The target is a TauD/TfdA family dioxygenase from Comamonadaceae, possibly just one domain of it.

Target sequence: MDMAHRPVPARYLVLGMLECSSGTAATELLDAGLLLPDELYEAASTEPFLVRTGAKSFYATIKGKGQPFLRLDPGCMEGATERARRLMARLGELCVPPTYVHRWTPGSVLVLDNWKVFHRRADARNDPTRALFRISILGESS

Starting minibinder sequence: MKIINPDELSDKERKKGFKKLEKYIENNPYEIEISNDKGEYDLEKIDLKANAVVLFFDPDEDKLYIAKAELIREKGKIKLIEEDEEDDD

Computed backbone of the complex, before any changes:
């Protein structure tokens, strides 16, 4: 999930492929509601994570009270309890299939709801010609 | 939440949901960045027209949509225009 390190992540993302080769990795889209199985929901709502953005940090749960998004990015979130660390490890072991696979061509664009859609790069050989732009639509102070 | 093809919605429901998305995009600030940018691109100055696949959420209906649209960026403004299908596919 993009911008998990912000208090409120951007709501909409515009991803555009400026340049790529024919073998460039697709972008896989997942319904965020499928990333959190019911058995882990209580821990996701209560266990604290330290969220880091450079020199700044804050504590948050994966599912905040009244929060319309799931905060989930192992790259910037560290469990603050052993239960939180186990939760992150368990979520990393899930093999959630993509809901939609976006295949790129040069000049194509994908607009997604970053609060409800988790996105990831598909497995593929590295494409050194790949140039992807991102426009993050900010709703509130972030 | 359920992913819904636009063809599964009434025209009124689809247009209402997309209209909210259009207003959100047009009326809010944005940030722009590029992966693998080595200083060769100045996206702040580039006008853009592109065909887009849109996947958005309507919170009033608790629905997620996949639709086709045209994305336009001109003079620092972003517009998203939904493509209506006029012919039977």
């Amino acid at each position: 999930m993009d911008m998990a390190h912000r208090p409120v992540p951007a709501r909409y993302l515009v991803l555009g492929m400026l340049e790529c080769s024919s073998g460039t990795a697709a972008t896989e889209l997942l319904d965020a509601g499928l990333l959190l199985p019911d058995e882990l929901y209580e821990a996701a709502s209560t266990e604290p994570f330290l969220v880091r953005t450079g020199a700044k940090s804050f504590y948050a749960t994966i599912k905040g009270k009244g929060q319309p998004f799931l905060r989930l990015d192992p790259g910037c979130m560290e469990g603050a309890t052993e239960r939180a660390r186990r939760l992150m490890a368990r979520l990393g072991e899930l093999c959630v299939p993509p809901t939609y696979v976006h295949r790129w061509t040069p000049g194509s664009v994908l607009v997604l709801d970053n609060w409800k859609v988790f996105h990831r790069r598909a497995d593929a050989r590295n494409d050194p010609t790949r140039a992807l732009f991102r426009i993050s639509i900010l709703g509130e102070s972030s | 939440m359920k992913i819904i093809n636009p063809d599964e919605l009434s025209d009124k429901e689809r247009k209402k949901g997309f209209k909210k998305l259009e207003k959100y995009i047009e009326n809010n600030p944005y940030e722009i960045e590029i992966s693998n940018d080595k200083g060769e691109y100045d996206l702040e100055k580039i006008d853009l027209k592109a065909n887009a696949v849109v996947l958005f959420f309507d919170p009033d209906e608790d629905k997620l949509y996949i639709a086709k649209a045209e994305l336009i960026r001109e003079k620092g403004k972003i517009k998203l225009i939904e493509e209506d299908e006029e012919d039977d596919d």

All structures and changes in binding described here are computed predictions, and none has been checked by experiment.

## Variant 1: Y30F, Y41F

With Y30F and Y41F, the binder ranks worse than the starting design, which remains the baseline. Each edit removes a hydroxyl. In the binder's second strand, F30 still lies against target I135 and I137. In a nearby loop, F41 keeps its contact with target L18 but cannot hydrogen-bond to E19. That lost bond is a plausible cause, though neither edit is tested alone.

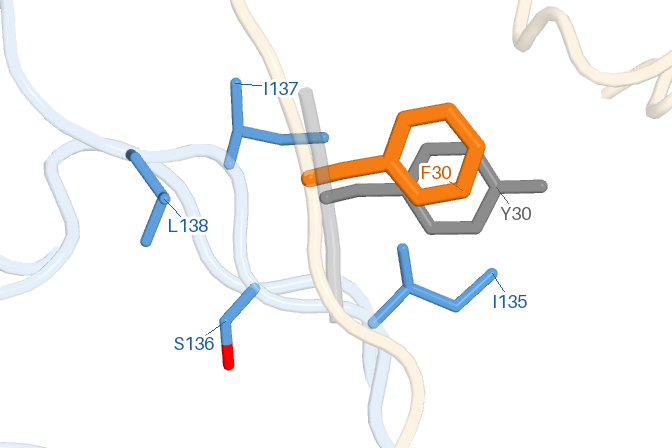
Y30F beside target I135 and I137, with the old side chain gray, the new one orange and target residues blue. Here and below, any dashes link polar atoms that lie close in one sampled model; a bond that most other predictions lack is treated as absent in the text.

## Variant 2: L21V, L55F

L21V and L55F together improve predicted binding. Helix residue 21 touches target Y12 as either leucine or valine. Position 55, in the third strand, keeps its backbone hydrogen bonds to target V111 and D113, but where leucine meets only L29, phenylalanine also reaches Y100, L110 and L112. The larger ring probably fills this hydrophobic patch more fully. Both edits enter the baseline.

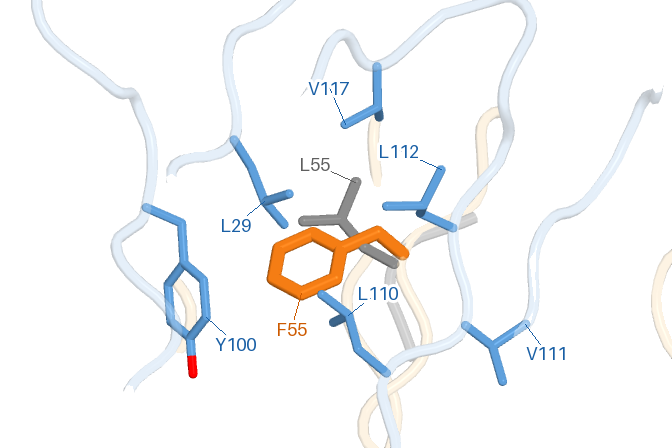
L55F among target L29, Y100, L110 and L112.

## Variant 3: E22K, I66L, L71F

After E22K, I66L and L71F, predicted binding is essentially unchanged, and the baseline stays. Position 22 makes no lasting target contact with either charge. In the fourth strand, L66 picks up target Y100, and F71 adds V109 to the existing contact with V14. Meanwhile, binder N36 loses its hydrogen bond to the target R130 backbone, so gains and losses may cancel.

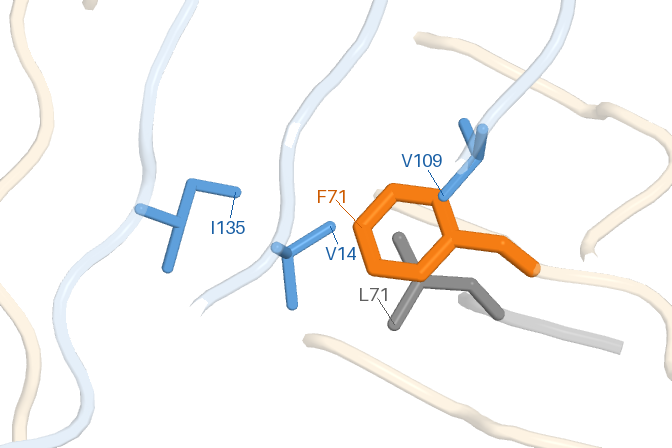
L71F near target V14, V109 and I135.

## Variant 4: M1P, Y24L, E31Y

The combination of M1P, Y24L and E31Y ranks far worse and is dropped. No reliable complex is predicted, so only the old contacts can guide us. Binder M1 touches target D31, and helix residue Y24 covers R11, Y12 and I137. Binder E31 forms a salt bridge with target R6, which a neutral tyrosine cannot replace. Any of these edits could be responsible.

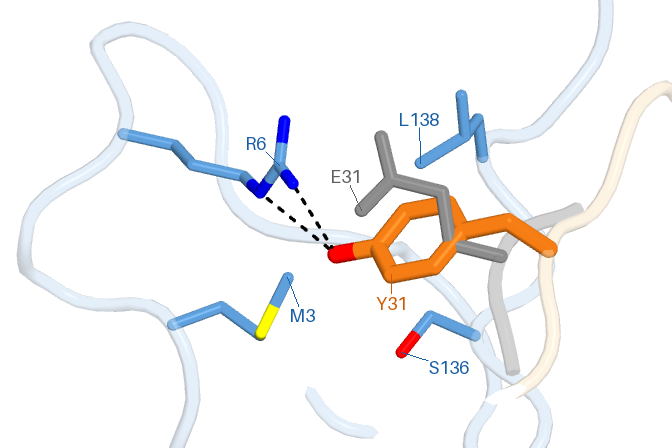
E31Y with target M3, R6, S136 and L138.

## Variant 5: V21F, N36H, L48Y

V21F, N36H and L48Y sharply reduce predicted binding, leaving the binder's placement uncertain. In the baseline, V21 meets target Y12, loop residue N36 hydrogen-bonds to the target R130 backbone, and L48 rests against target F133. All the replacements are larger, so crowding is one possible explanation. None is kept.

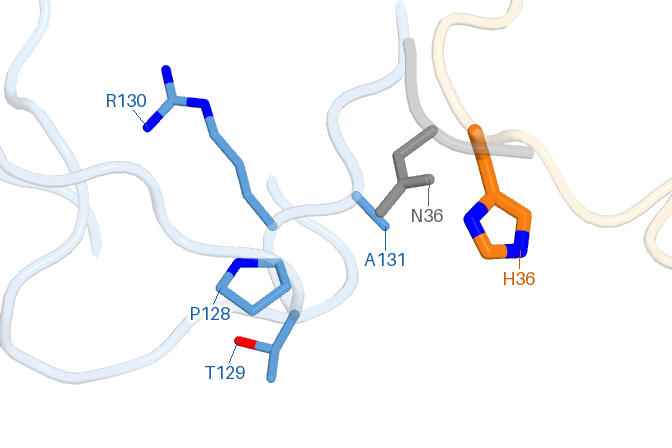
N36H beside the target segment from P128 to A131.

## Variant 6: A50Q, F55M, F56Y

Carrying A50Q, F55M and F56Y in its third strand, this variant ranks worse and is set aside. Q50 makes fuller contact with target G107 and V109 than alanine does, while residue 56 only grazes target Y12 and D113 either way. M55 keeps the backbone bonds and trades target L110 for V117. A flexible methionine may fill the patch less well than a rigid ring, but the contacts do not settle the cause.

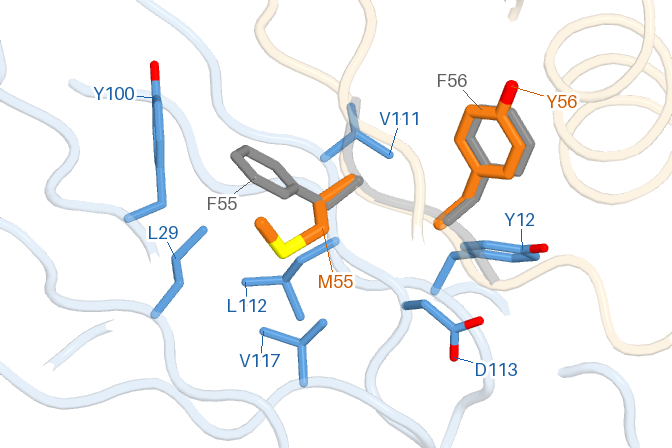
F55M and F56Y with target Y12, L29, Y100, L112, D113 and V117.

## Variant 7: Y24D, N28Y, I34F

Predicted binding is reduced by Y24D, N28Y and I34F, so the baseline holds. D24 hydrogen-bonds to target Y12 but gives up the tyrosine's contacts with R11 and I137. In the following loop, Y28 spreads over target I137 through E140, where asparagine makes only glancing contact. F34 retains target F133 but loses L18, and binder Y41 loses its bond to target E19. The added loop contact apparently does not make up for these losses.

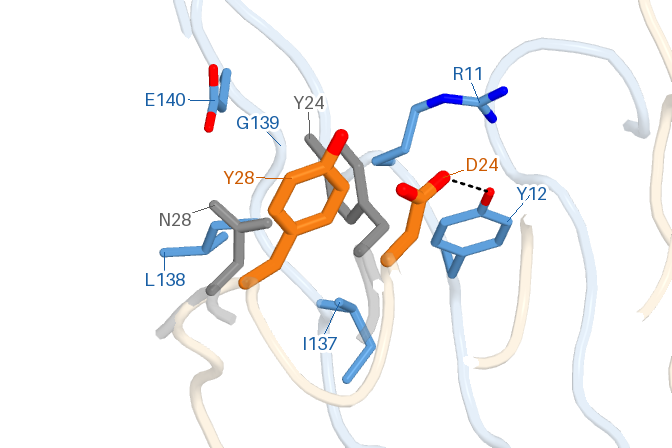
Y24D and N28Y near target R11, Y12 and I137 through E140.

## Variant 8: E40D, L71S

With E40D and L71S, the design ranks far worse and yields no dependable model of the complex. Binder E40 has no persistent target contact, and aspartate preserves its charge. L71 sits against target V14, a hydrophobic contact that small, polar serine would struggle to keep. L71S is therefore the likelier cause, although it is not isolated. Both edits are discarded.

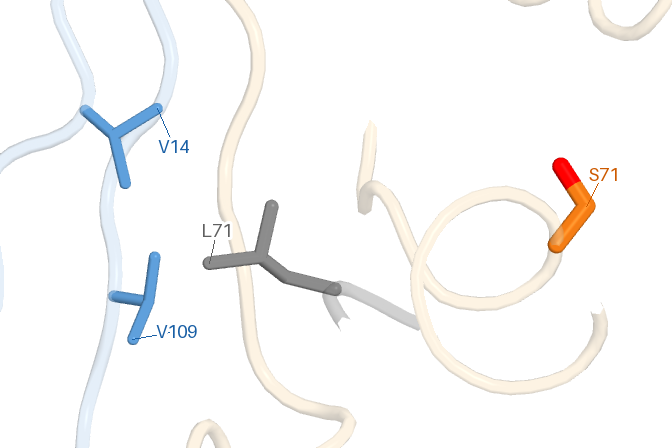
L71S near target V14 and V109, with the variant overlaid on the baseline pose.

## Variant 9: P59D, I66L

P59D and I66L leave predicted binding about the same. Loop residue 59, previously without a stable target contact, now brings a negative charge near target R11 and K116 but only brushes them. L66 again reaches target Y100, while binder F55 loses target L110. Neither variant containing I66L shows a net benefit, and the baseline is retained.

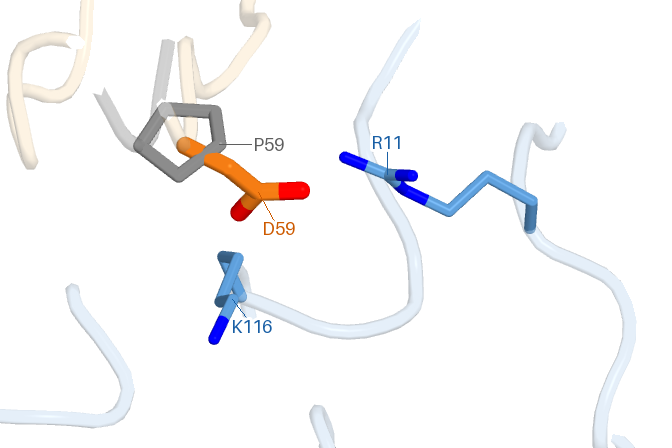
P59D near target R11 and K116.

## Variant 10: S35I, L48K, N51L

A large drop in predicted binding follows S35I, L48K and N51L, and none carries forward. I35 keeps the backbone pairing with target L132 and touches R134, but lacks serine's side-chain hydrogen bond to the L132 backbone. K48 abandons the hydrophobic contact with target F133. L51 gains a backbone bond to target V109, which seems too little to offset those losses.

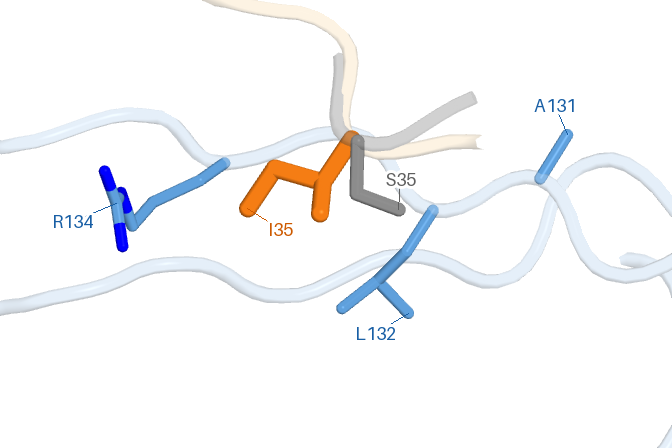
S35I beside target A131, L132 and R134.

## Variant 11: N36W, V54Y, I78Y

Introducing N36W, V54Y and I78Y makes the design rank much worse. W36 touches target L18 and A131 but forfeits the hydrogen bond to the R130 backbone. Y54 and Y78 merely keep their predecessors' partners, target V111 and I135. Binder I25 and I34 also lose target Y12 and L18, respectively, suggesting that the extra bulk disturbs the fit. The baseline stands.

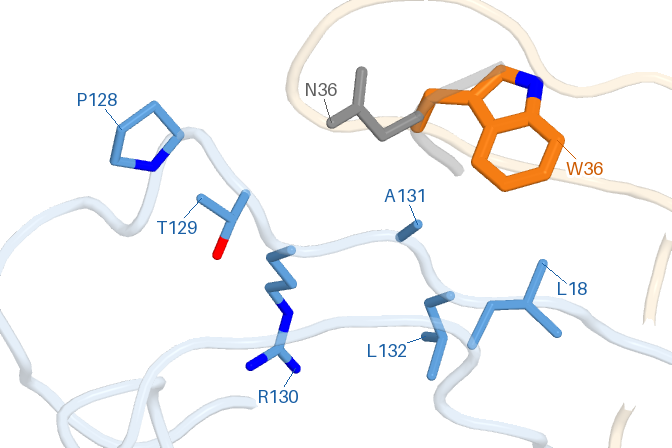
N36W with target L18 and P128 through L132.

## Variant 12: E31N, L71R

E31N with L71R ranks far worse, with no trustworthy binding arrangement, and is rejected. Asparagine lacks the charge for E31's salt bridge to target R6, and arginine puts a charge where L71 meets hydrophobic target V14. Both positions are also changed in earlier variants that fare badly, so either edit could matter.

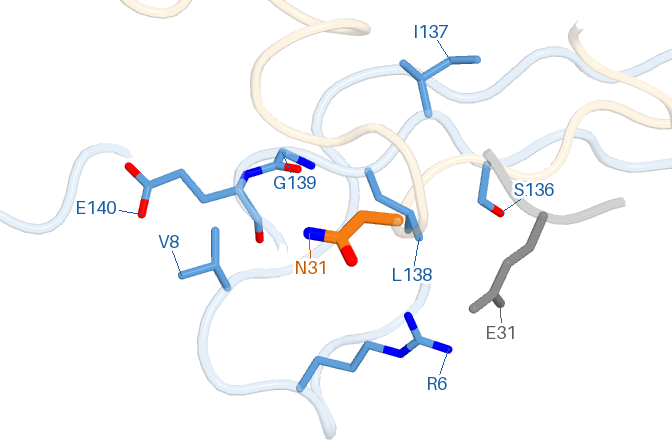
E31N near target R6, S136 and L138, with the variant overlaid on the baseline pose.

## Variant 13: Y41E, L48F

Y41E and L48F reduce predicted binding and are not adopted. F48 preserves the contact with target F133. E41, however, loses both the contact with target L18 and the hydrogen bond to E19, whose negative charge may repel it. Together with variant 1, this suggests that position 41 benefits from both the ring and the hydroxyl of tyrosine.

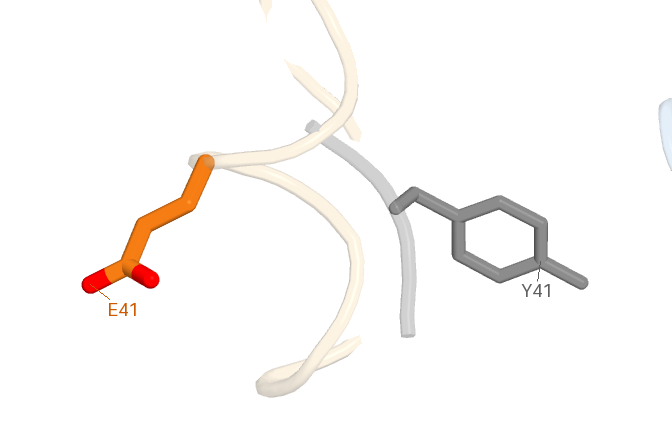
Y41E, with the baseline binder overlaid on the new pose and no target residue close enough to draw.

## Variant 14: F57Y, L71H

For F57Y and L71H, predicted binding is greatly reduced, and the binder cannot be placed with confidence. In the baseline, loop residue F57 touches target K116 and bonds through its backbone to D113, while L71 contacts target V14. Serine, arginine and histidine at 71 all accompany large losses, whereas phenylalanine is tolerated. This points to a need for a hydrophobic side chain, though each comes with other edits. The baseline is unchanged.

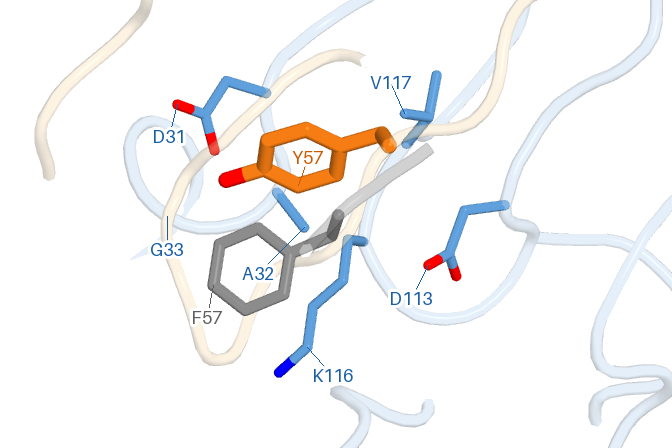
F57Y near target D31, D113 and K116, with the variant overlaid on the baseline pose.

## Variant 15: I32A, F56Y, F57S

The variant with I32A, F56Y and F57S ranks better and becomes the baseline. S57 keeps the contact with target K116 and the backbone bond to D113, adding a side-chain hydrogen bond to D113 and a backbone bond to R11. A small hydroxyl group plausibly suits this charged area better than a phenyl ring. Y56 now settles against target Y12, and position 32 switches from target I135 to F133. F56Y also appears in variant 6, which ranks worse, so its effect may depend on the accompanying edits.

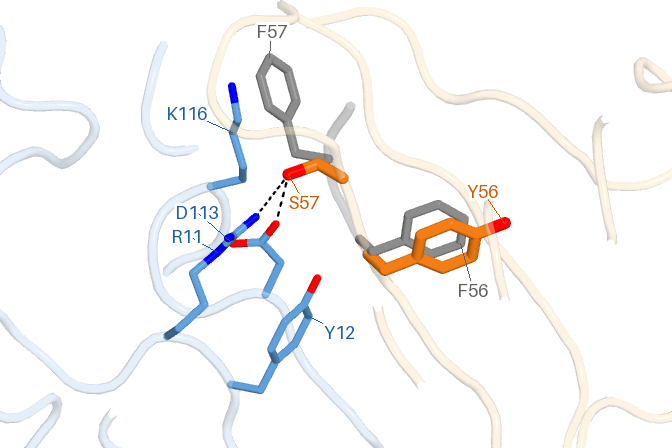
F57S and F56Y with target R11, Y12, D113 and K116.

## Variant 16: N36H, F55T, L64F

N36H, F55T and L64F together rank far worse and are left out. H36 touches target A131 but loses the hydrogen bonds to the P128 and R130 backbones. T55 gains a side-chain bond to the target V111 backbone, yet loses Y100, L110, L112 and the backbone pairing with D113. F64 extends from target V117 to L29 and Y100, but apparently cannot compensate.

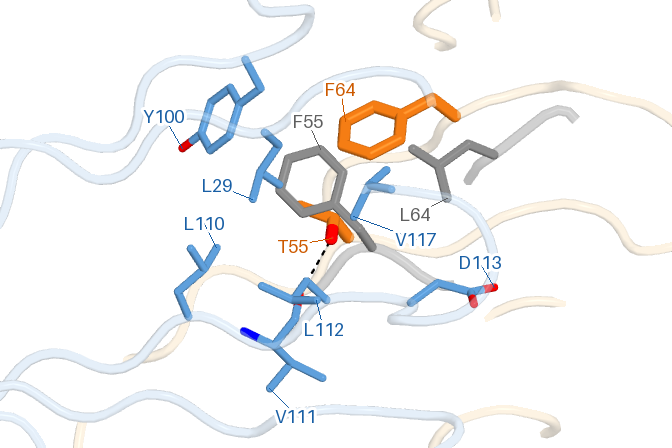
F55T and L64F among target L29, Y100, L110 through D113, and V117.

## The final design

The best design is variant 15, carrying L21V, I32A, L55F, F56Y and F57S. It ranks far better than the start, and its interface is predicted with confidence.

Final sequence: MKIINPDELSDKERKKGFKKVEKYIENNPYEAEISNDKGEYDLEKIDLKANAVVFYSDPDEDKLYIAKAELIREKGKIKLIEEDEEDDD

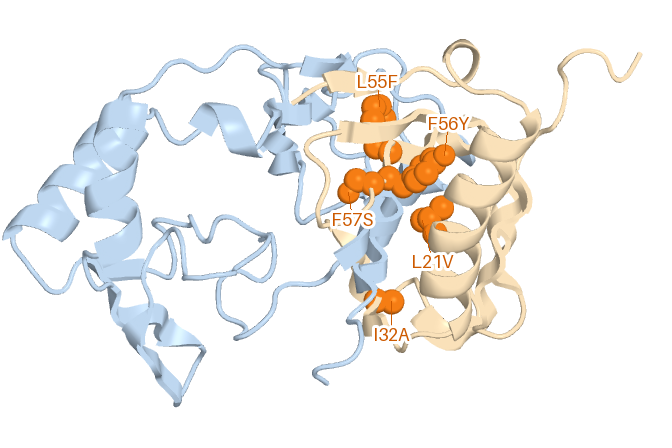
The final complex, with the target pale blue, the binder pale orange and side chains that differ from the start as orange spheres.

The predictions favor a binder that pairs with two target strands: binder residues 29 to 35 run along target L138 to L132, and residues 51 to 55 along target V109 to D113. Around this backbone framework, they favor hydrophobic side chains, with phenylalanine at 55 for target L29, Y100, L110 and L112, leucine at 48 for F133, and leucine or phenylalanine at 71 for V14 and V109. Tyrosines at binder 24 and 56 lie against target Y12.

The favored polar residues have specific partners: binder E31 with target R6, S35 and N36 with the target backbone around P128 to L132, Y41 with target E19, and S57 with target D113. Because edits come in groups, these individual preferences remain inferences. The predictions argue against polar residues at 48, 55 or 71, removing the charge at 31, replacing Y41, and adding bulk at 36, even when such changes bring new contacts.